Student: The target is a methyltransferase from Microbacteriaceae, possibly just one domain of it: MMDNTGTWVAVGPAGAVGSIRRASDGFHVELYGRRGRGGTYPSLETAKGAVHAALGPLADRPEFRAH

The starting design is a 94-residue minibinder: NSEEEEEEEDKIDEEKSDRFWANVAYLIDEFLDPKEAQEIYKKIDKIFKKYPPKAVNKLIDKFFKAIKNDTKNPKHILKALLRIISELEKEEAQ

This is the structural model for those sequences.
């Protein structure tokens, strides 16, 4: 079960683009729509980079809102 | 001016760092299997967390230079990234 400090929602200009969930084996990235495959990452910063990459590496960084 | 350069090297540029992570993820997740990608992510994460800002900035700058020089061959860019990581690991061990 995730807690409030273990989930982040990434928000771009048109709304939510994905989420990050902390688990025992790392940070799980879920990408909404057809933005990429997601995956599990060793740290929050690597997970945030993966979400950002799904928008395009030249795109503005999405806002990450902790839940 | 060497004094200005030292001040810049003492700090990590957050915007460059954010762009660095996005570009690394784009390259690695697209072209490597998850197990190989995980190993690279762990090495870079250690550099960001444990190494001085000068080393982190060097990693970032050299990686972007490699992208510009080899944008059409992801294997060459990946080899360059691994080489840069190895060089930084050697320098820190000294």
């Amino acid at each position: 079960m995730m807690d409030n400090t273990g989930t982040w929602v990434a928000v771009g200009p048109a709304g939510a683009v994905g989420s990050i969930r902390r688990a025992s084996d790392g940070f799980h990235v879920e990408l909404y729509g057809r933005r990429g495959r997601g995956g599990t990452y060793p740290s929050l910063e690597t997970a945030k980079g993966a979400v950002h990459a799904a928008l395009g590496p030249l795109a503005d960084r999405p806002e990450f809102r902790a839940h | 001016n060497s004094e200005e350069e030292e001040e810049e090297e003492d700090k990590i540029d957050e915007e460059k760092s954010d762009r660095f992570w996005a570009n690394v993820a784009y390259l690695i997740d697209e072209f490597l299997d998850p197990k190989e990608a995980q190993e690279i992510y762990k090495k870079i994460d250690k550099i960001f967390k444990k190494y001085p800002p000068k080393a982190v900035n060097k990693l970032i700058d050299k990686f972007f230079k490699a992208i510009k020089n080899d944008t059409k061959n992801p294997k060459h860019i990946l080899k360059a990234l691994l080489r840069i990581i190895s060089e930084l690991e050697k320098e820190e061990a000294q």

Where do they meet?

Tutor: The site centers on a target helix bearing E45, T46, G49, A50, H52 and A53. On one side lie T40, Y41, P42 and S43, and on the other a loop with P57, L58, A59 and R61. The binder covers this surface with its first two helices. All structures and binding effects here are computed from modelled interfaces, not measured. Each variant is compared with the reference, the best design so far.

Student: Binder N23, in helix 1, only grazes target P57. Is N to M at position 23 predicted to make a better, worse or equivalent binder?

Tutor: A far worse one, with no reliable pose. The faint original contact doesn't explain so large a drop.

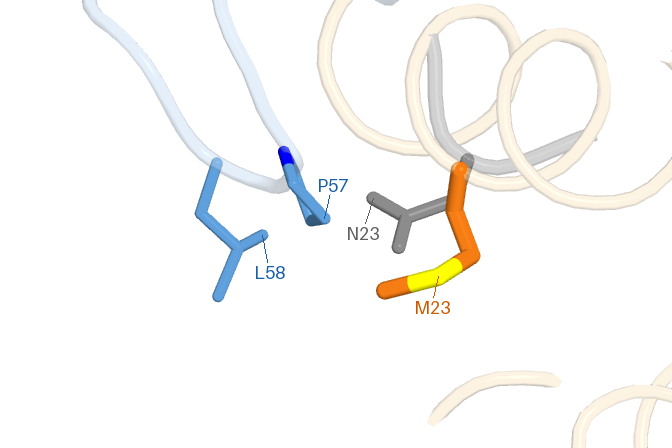
N to M at position 23 beside P57 and L58, with the old side chain gray, the new one orange and target residues blue. Throughout, dashed lines are the polar contacts of just the one model drawn; some don't hold up in repeat predictions, and the text doesn't count them.

Student: Binder A25, also in helix 1, rests on target A50. Does A to P at position 25 lose predicted affinity?

Tutor: Yes, a great deal, and the placement becomes uncertain. Proline lacks the backbone NH that a helix needs, so it probably distorts helix 1.

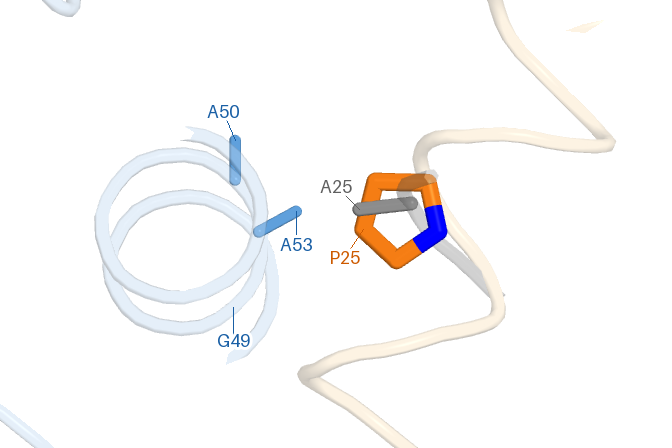
A to P at position 25, overlaid on the reference pose near target G49, A50 and A53.

Student: Binder A22 lies against target H52, while Q38 in helix 2 skims target T40, Y41 and P42. Are A to R at position 22 and Q to N at position 38 together harmful or helpful?

Tutor: Very harmful, by prediction, leaving no dependable complex. Arginine may be too bulky for alanine's place, but the blame can't be divided between the mutations.

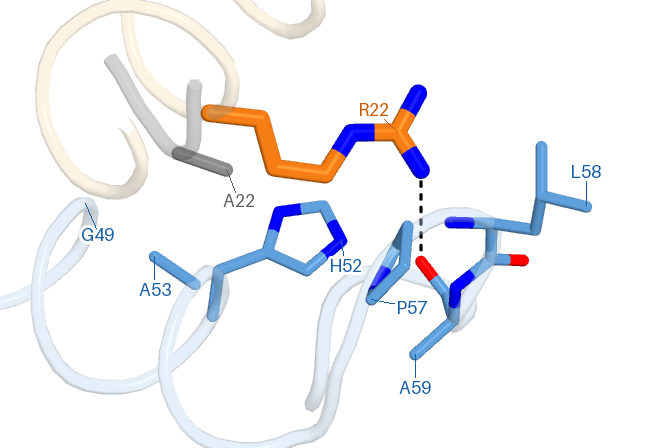
A to R at position 22, with target residues including H52, A53 and P57.

Student: Binder D29 hydrogen-bonds to target Y41, and E30 has no lasting contact. Is predicted binding gained or reduced with D to E at position 29 plus E to V at position 30?

Tutor: Greatly reduced, with no convincing pose. The longer glutamate might misplace the hydrogen bond, or valine might weaken the helix.

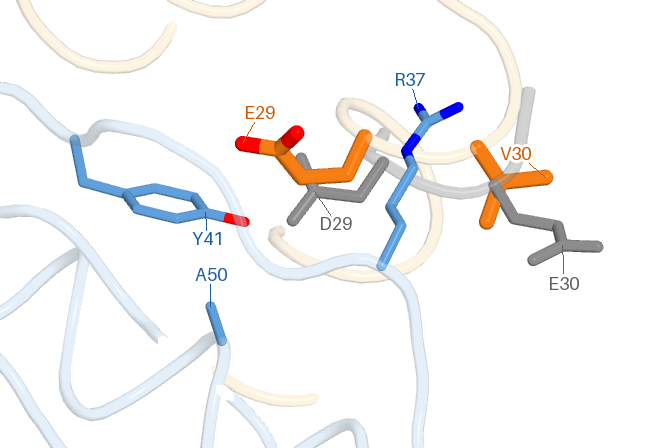
D to E at position 29 and E to V at position 30, overlaid on the reference pose near target R37, Y41 and A50.

Student: Binder A22 sits on target H52. Does A to L at position 22 strengthen the modelled hold?

Tutor: No, it gets much weaker, and the binder has no clear placement. Both variants that enlarge this residue fare badly, which suggests little room there.

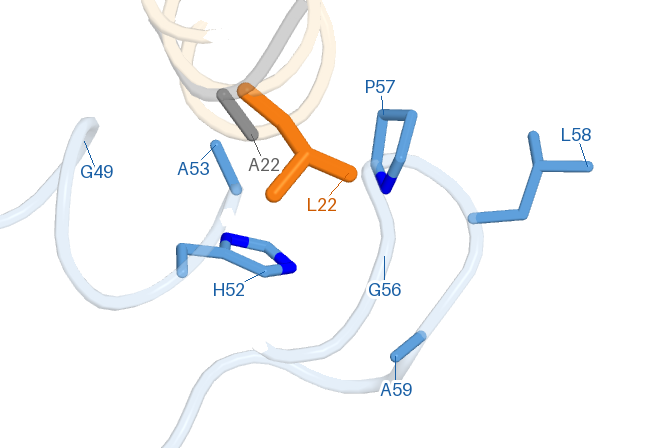
A to L at position 22, overlaid on the reference pose near target H52, A53 and P57.

Student: Binder A25 touches target A50. How does V at position 25 compare: better, worse or equivalent?

Tutor: Better, in the prediction, so it becomes the reference. Valine reaches target G49 and A53 as well as A50. Those small residues leave a shallow nonpolar patch that its two methyl groups probably fill.

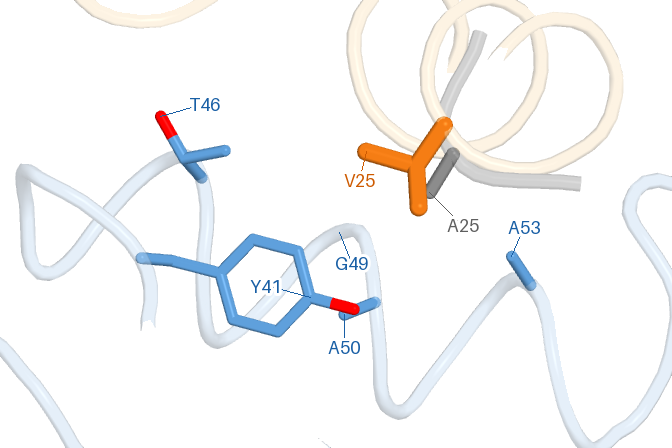
A to V at position 25, facing target G49, A50 and A53.

Student: Binder V25 now covers those three residues. Does V to L at position 25 cost predicted affinity?

Tutor: Yes, heavily, and no trustworthy pose remains. Leucine extends farther than valine and probably holds the helices apart.

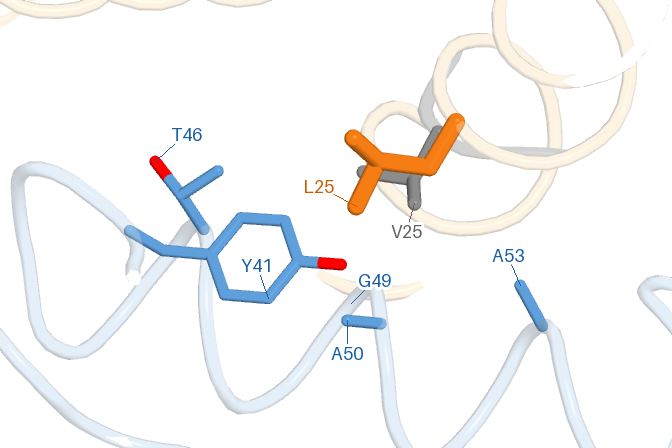
V to L at position 25, near target G49, A50 and A53.

Student: In helix 1, W21 leans on target E45 and T46, while E30 has no regular partner. Are W to M at position 21 and E to L at position 30 harmful or helpful?

Tutor: Helpful, as modelled, and both are carried forward. M21 keeps those contacts and adds target G49, perhaps because a flexible chain fits more closely than a rigid ring. L30 still has no stable target contact but could support the helix, so neither mutation gets sole credit.

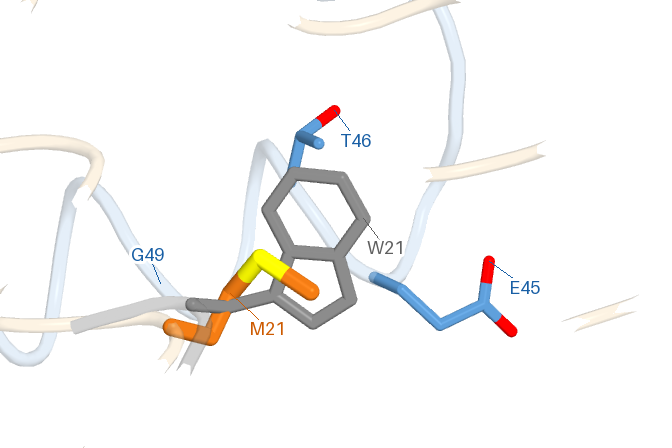
W to M at position 21, beside target E45, T46 and G49.

Student: In this reference, binder Q38 hydrogen-bonds to the backbone of target T40. Is binding gained or reduced with Q to F at position 38?

Tutor: A gain is predicted, and F38 joins the reference. Its ring lies against target T40, Y41 and P42, likely burying enough surface to outweigh the lost bond. Elsewhere, binder R19 gains a hydrogen bond to the backbone of target L58.

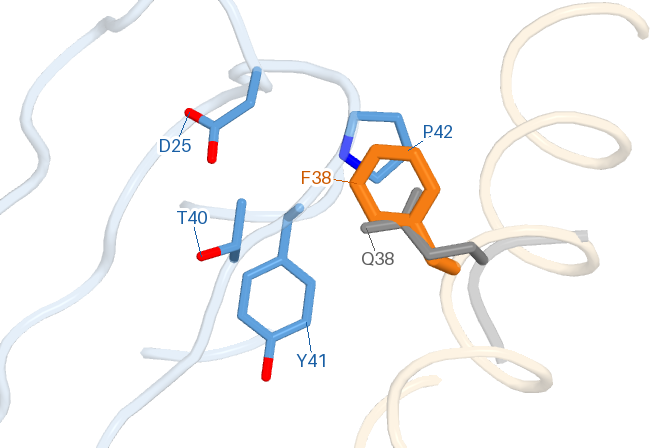
Q to F at position 38, with target D25, T40, Y41 and P42.

Student: Binder K49, in helix 2, forms a salt bridge with target E45. Does K to Q at position 49 strengthen the hold?

Tutor: No, predicted binding stays roughly where it was, so K49 remains. The bridge goes, as does the bond from binder R19 to target L58, but binder D45 also no longer sits near the like-charged target E45. These changes may offset one another.

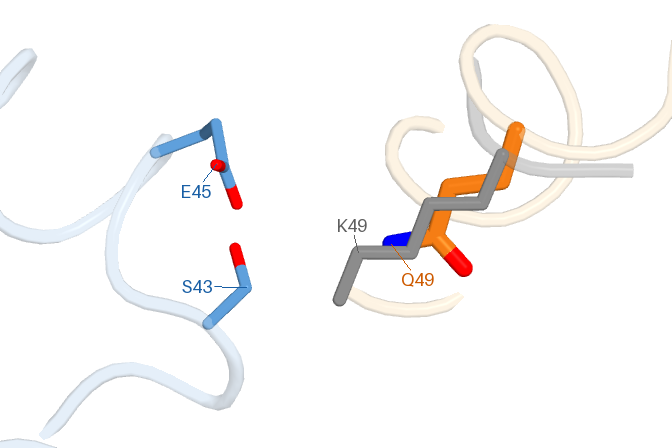
K to Q at position 49, near target S43 and E45.

Student: Binder K42, in the same helix, rests on target P42. Is K to L at position 42 better, worse or equivalent?

Tutor: Equivalent, by prediction, and the reference keeps lysine. Leucine touches the same proline, suggesting that this contact needs hydrocarbon more than charge.

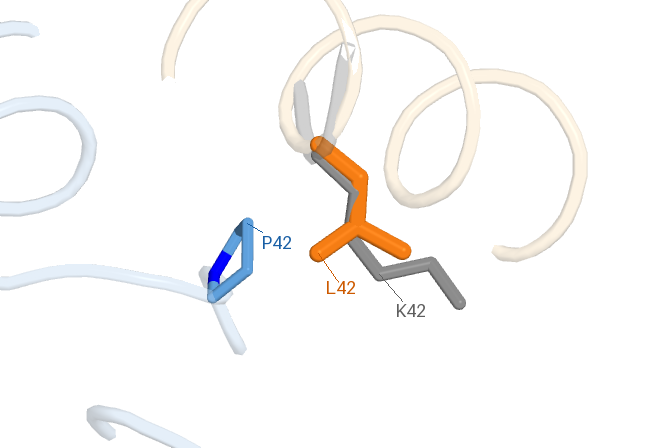
K to L at position 42, beside target P42.

Student: Binder V25 sits over target G49, A50 and A53. Does V to T at position 25 lose affinity?

Tutor: Yes, the predicted loss is large. Threonine still touches G49 and A50 and hydrogen-bonds to their backbone, but A53 drops away. Its shape resembles valine's, so the likely problem is burying a hydroxyl against a helix whose backbone already has hydrogen-bond partners.

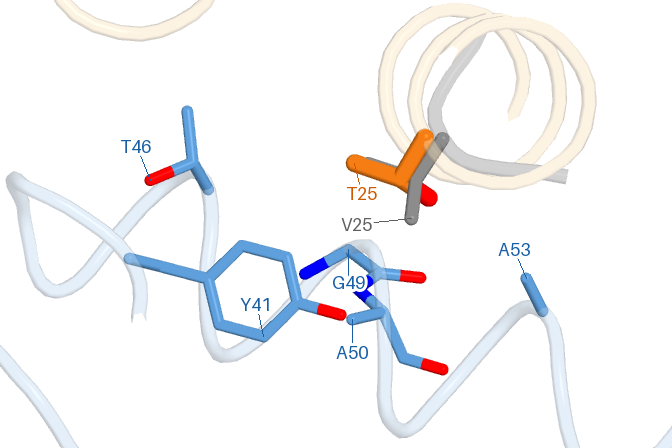
V to T at position 25, facing target G49, A50 and A53.

Student: Binder R19 touches target L58 and hydrogen-bonds to the backbone of P57, L58 and A59. Binder Y41 meets target Y41, P42 and T46. Are R to S at position 19 and Y to S at position 41 harmful or helpful?

Tutor: Very harmful in the model. S19 has no persistent contact, and S41 keeps P42 and T46 but loses target Y41, which binder V25 now touches. Both serines probably fall short of their partners, though their separate costs are unknown.

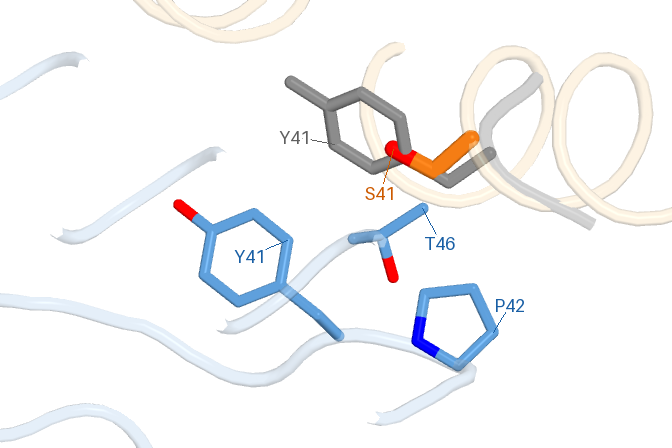
Y to S at binder position 41, with target Y41, P42 and T46.

Student: Binder F38 covers target T40, Y41 and P42, and binder Y41 shares the last two and adds T46. Is binding gained or reduced with F to M at position 38 plus Y to D at position 41?

Tutor: Sharply reduced, by prediction, with no credible pose. Two rings disappear and a charge arrives at a largely nonpolar contact, and either could matter.

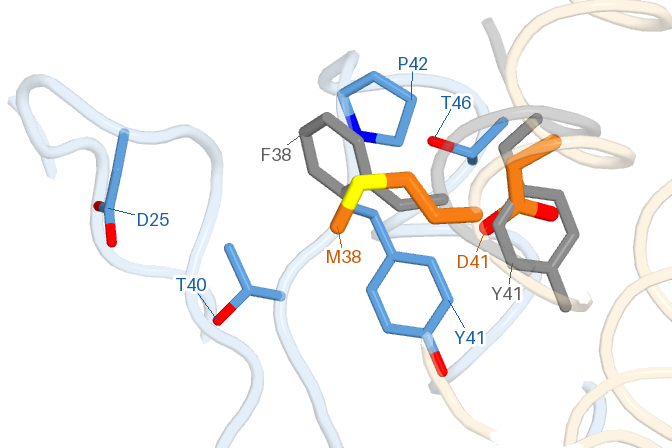
F to M at position 38 and Y to D at position 41, near target T40, Y41, P42 and T46.

Student: Binder N23 only brushes target P57. Does N to I at position 23 strengthen the hold?

Tutor: Yes, stronger binding is predicted, and this is the new reference. Isoleucine settles against the proline ring. Methionine is nonpolar too, yet fared badly, so the compact branched shape may matter, though that variant also lacked the mutations kept since.

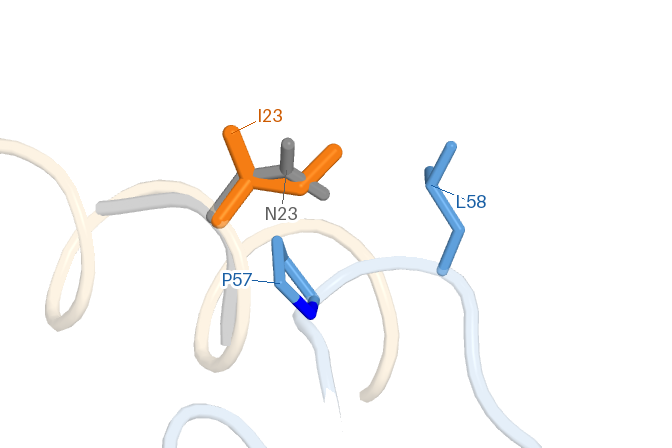
N to I at position 23, beside target P57 and L58.

Student: Binder D29 hydrogen-bonds to target Y41. Is D to N at position 29 better, worse or equivalent?

Tutor: Equivalent, as computed, so D29 stays. Asparagine has the same reach and keeps the bond, suggesting that the charge is dispensable.

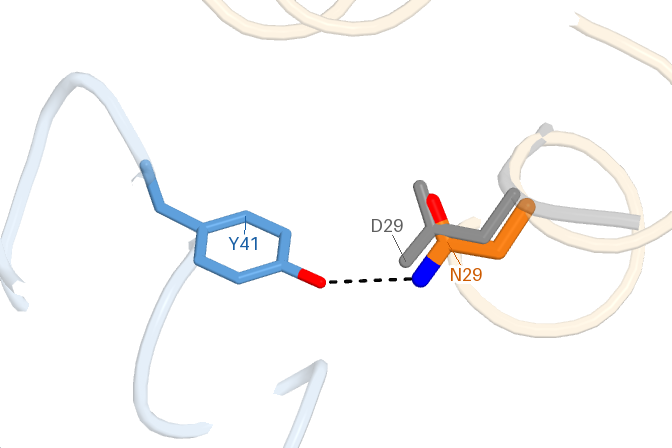
D to N at position 29, with target Y41.

Student: Binder Y41 contacts target Y41, P42 and T46. Does Y to H at position 41 lose affinity?

Tutor: Yes, predicted affinity falls, and the tyrosine stays. Histidine keeps target Y41 and P42 but misses T46. A smaller, more polar ring probably covers the patch less well, consistent with the variants carrying serine or aspartate here.

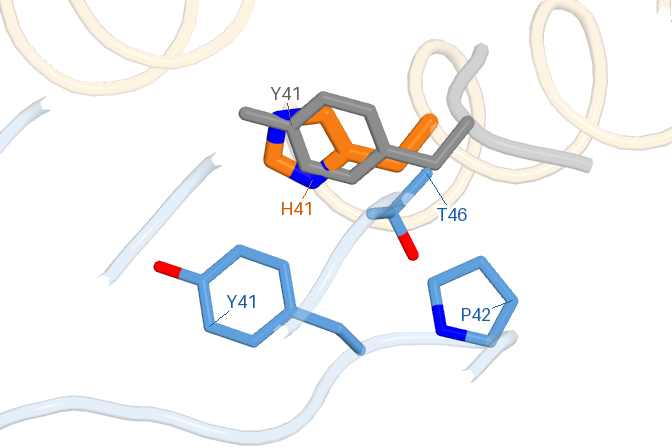
Y to H at binder position 41, near target Y41, P42 and T46.

Student: Which design is best overall?

Tutor: The one carrying M21, I23, V25, L30 and F38. It has a confidently modelled interface and is predicted to bind far better than the start.

Its sequence is: NSEEEEEEEDKIDEEKSDRFMAIVVYLIDLFLDPKEAFEIYKKIDKIFKKYPPKAVNKLIDKFFKAIKNDTKNPKHILKALLRIISELEKEEAQ

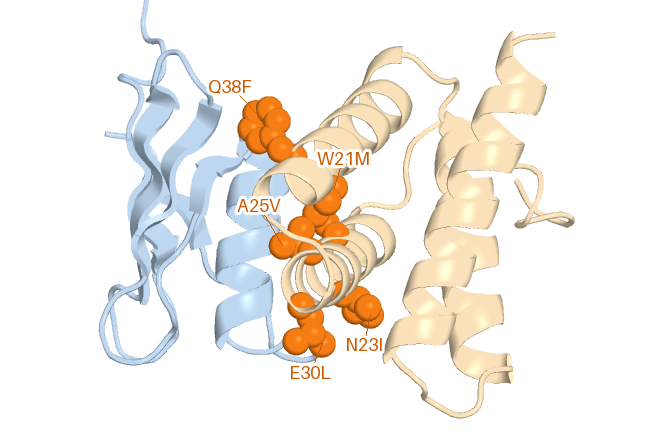
The final complex, with the target pale blue, the binder pale orange and side chains that differ from the start as orange spheres.

Student: What does this target want from a binder?

Tutor: The predictions favor closely sized nonpolar side chains along helix 1: valine at 25 over target G49, A50 and A53, little alanine at 22 against H52 and P57, and isoleucine at 23 on P57. Methionine at 21 on T46 is favored in combination with leucine at 30. In helix 2, they favor aromatic rings at 38 and 41, around target Y41 and P42.

Polar contacts surround that core. Binder D18 pairs with target R61, R19 bonds to the backbone from P57 to A59, and D45 bonds to S43, though none is changed alone. Aspartate or asparagine at 29 serves target Y41, and the charges at binder 42 and 49 each seem optional.

The predictions argue against bulk at 22, methionine at 23, proline, leucine or threonine at 25, and smaller polar residues at 41.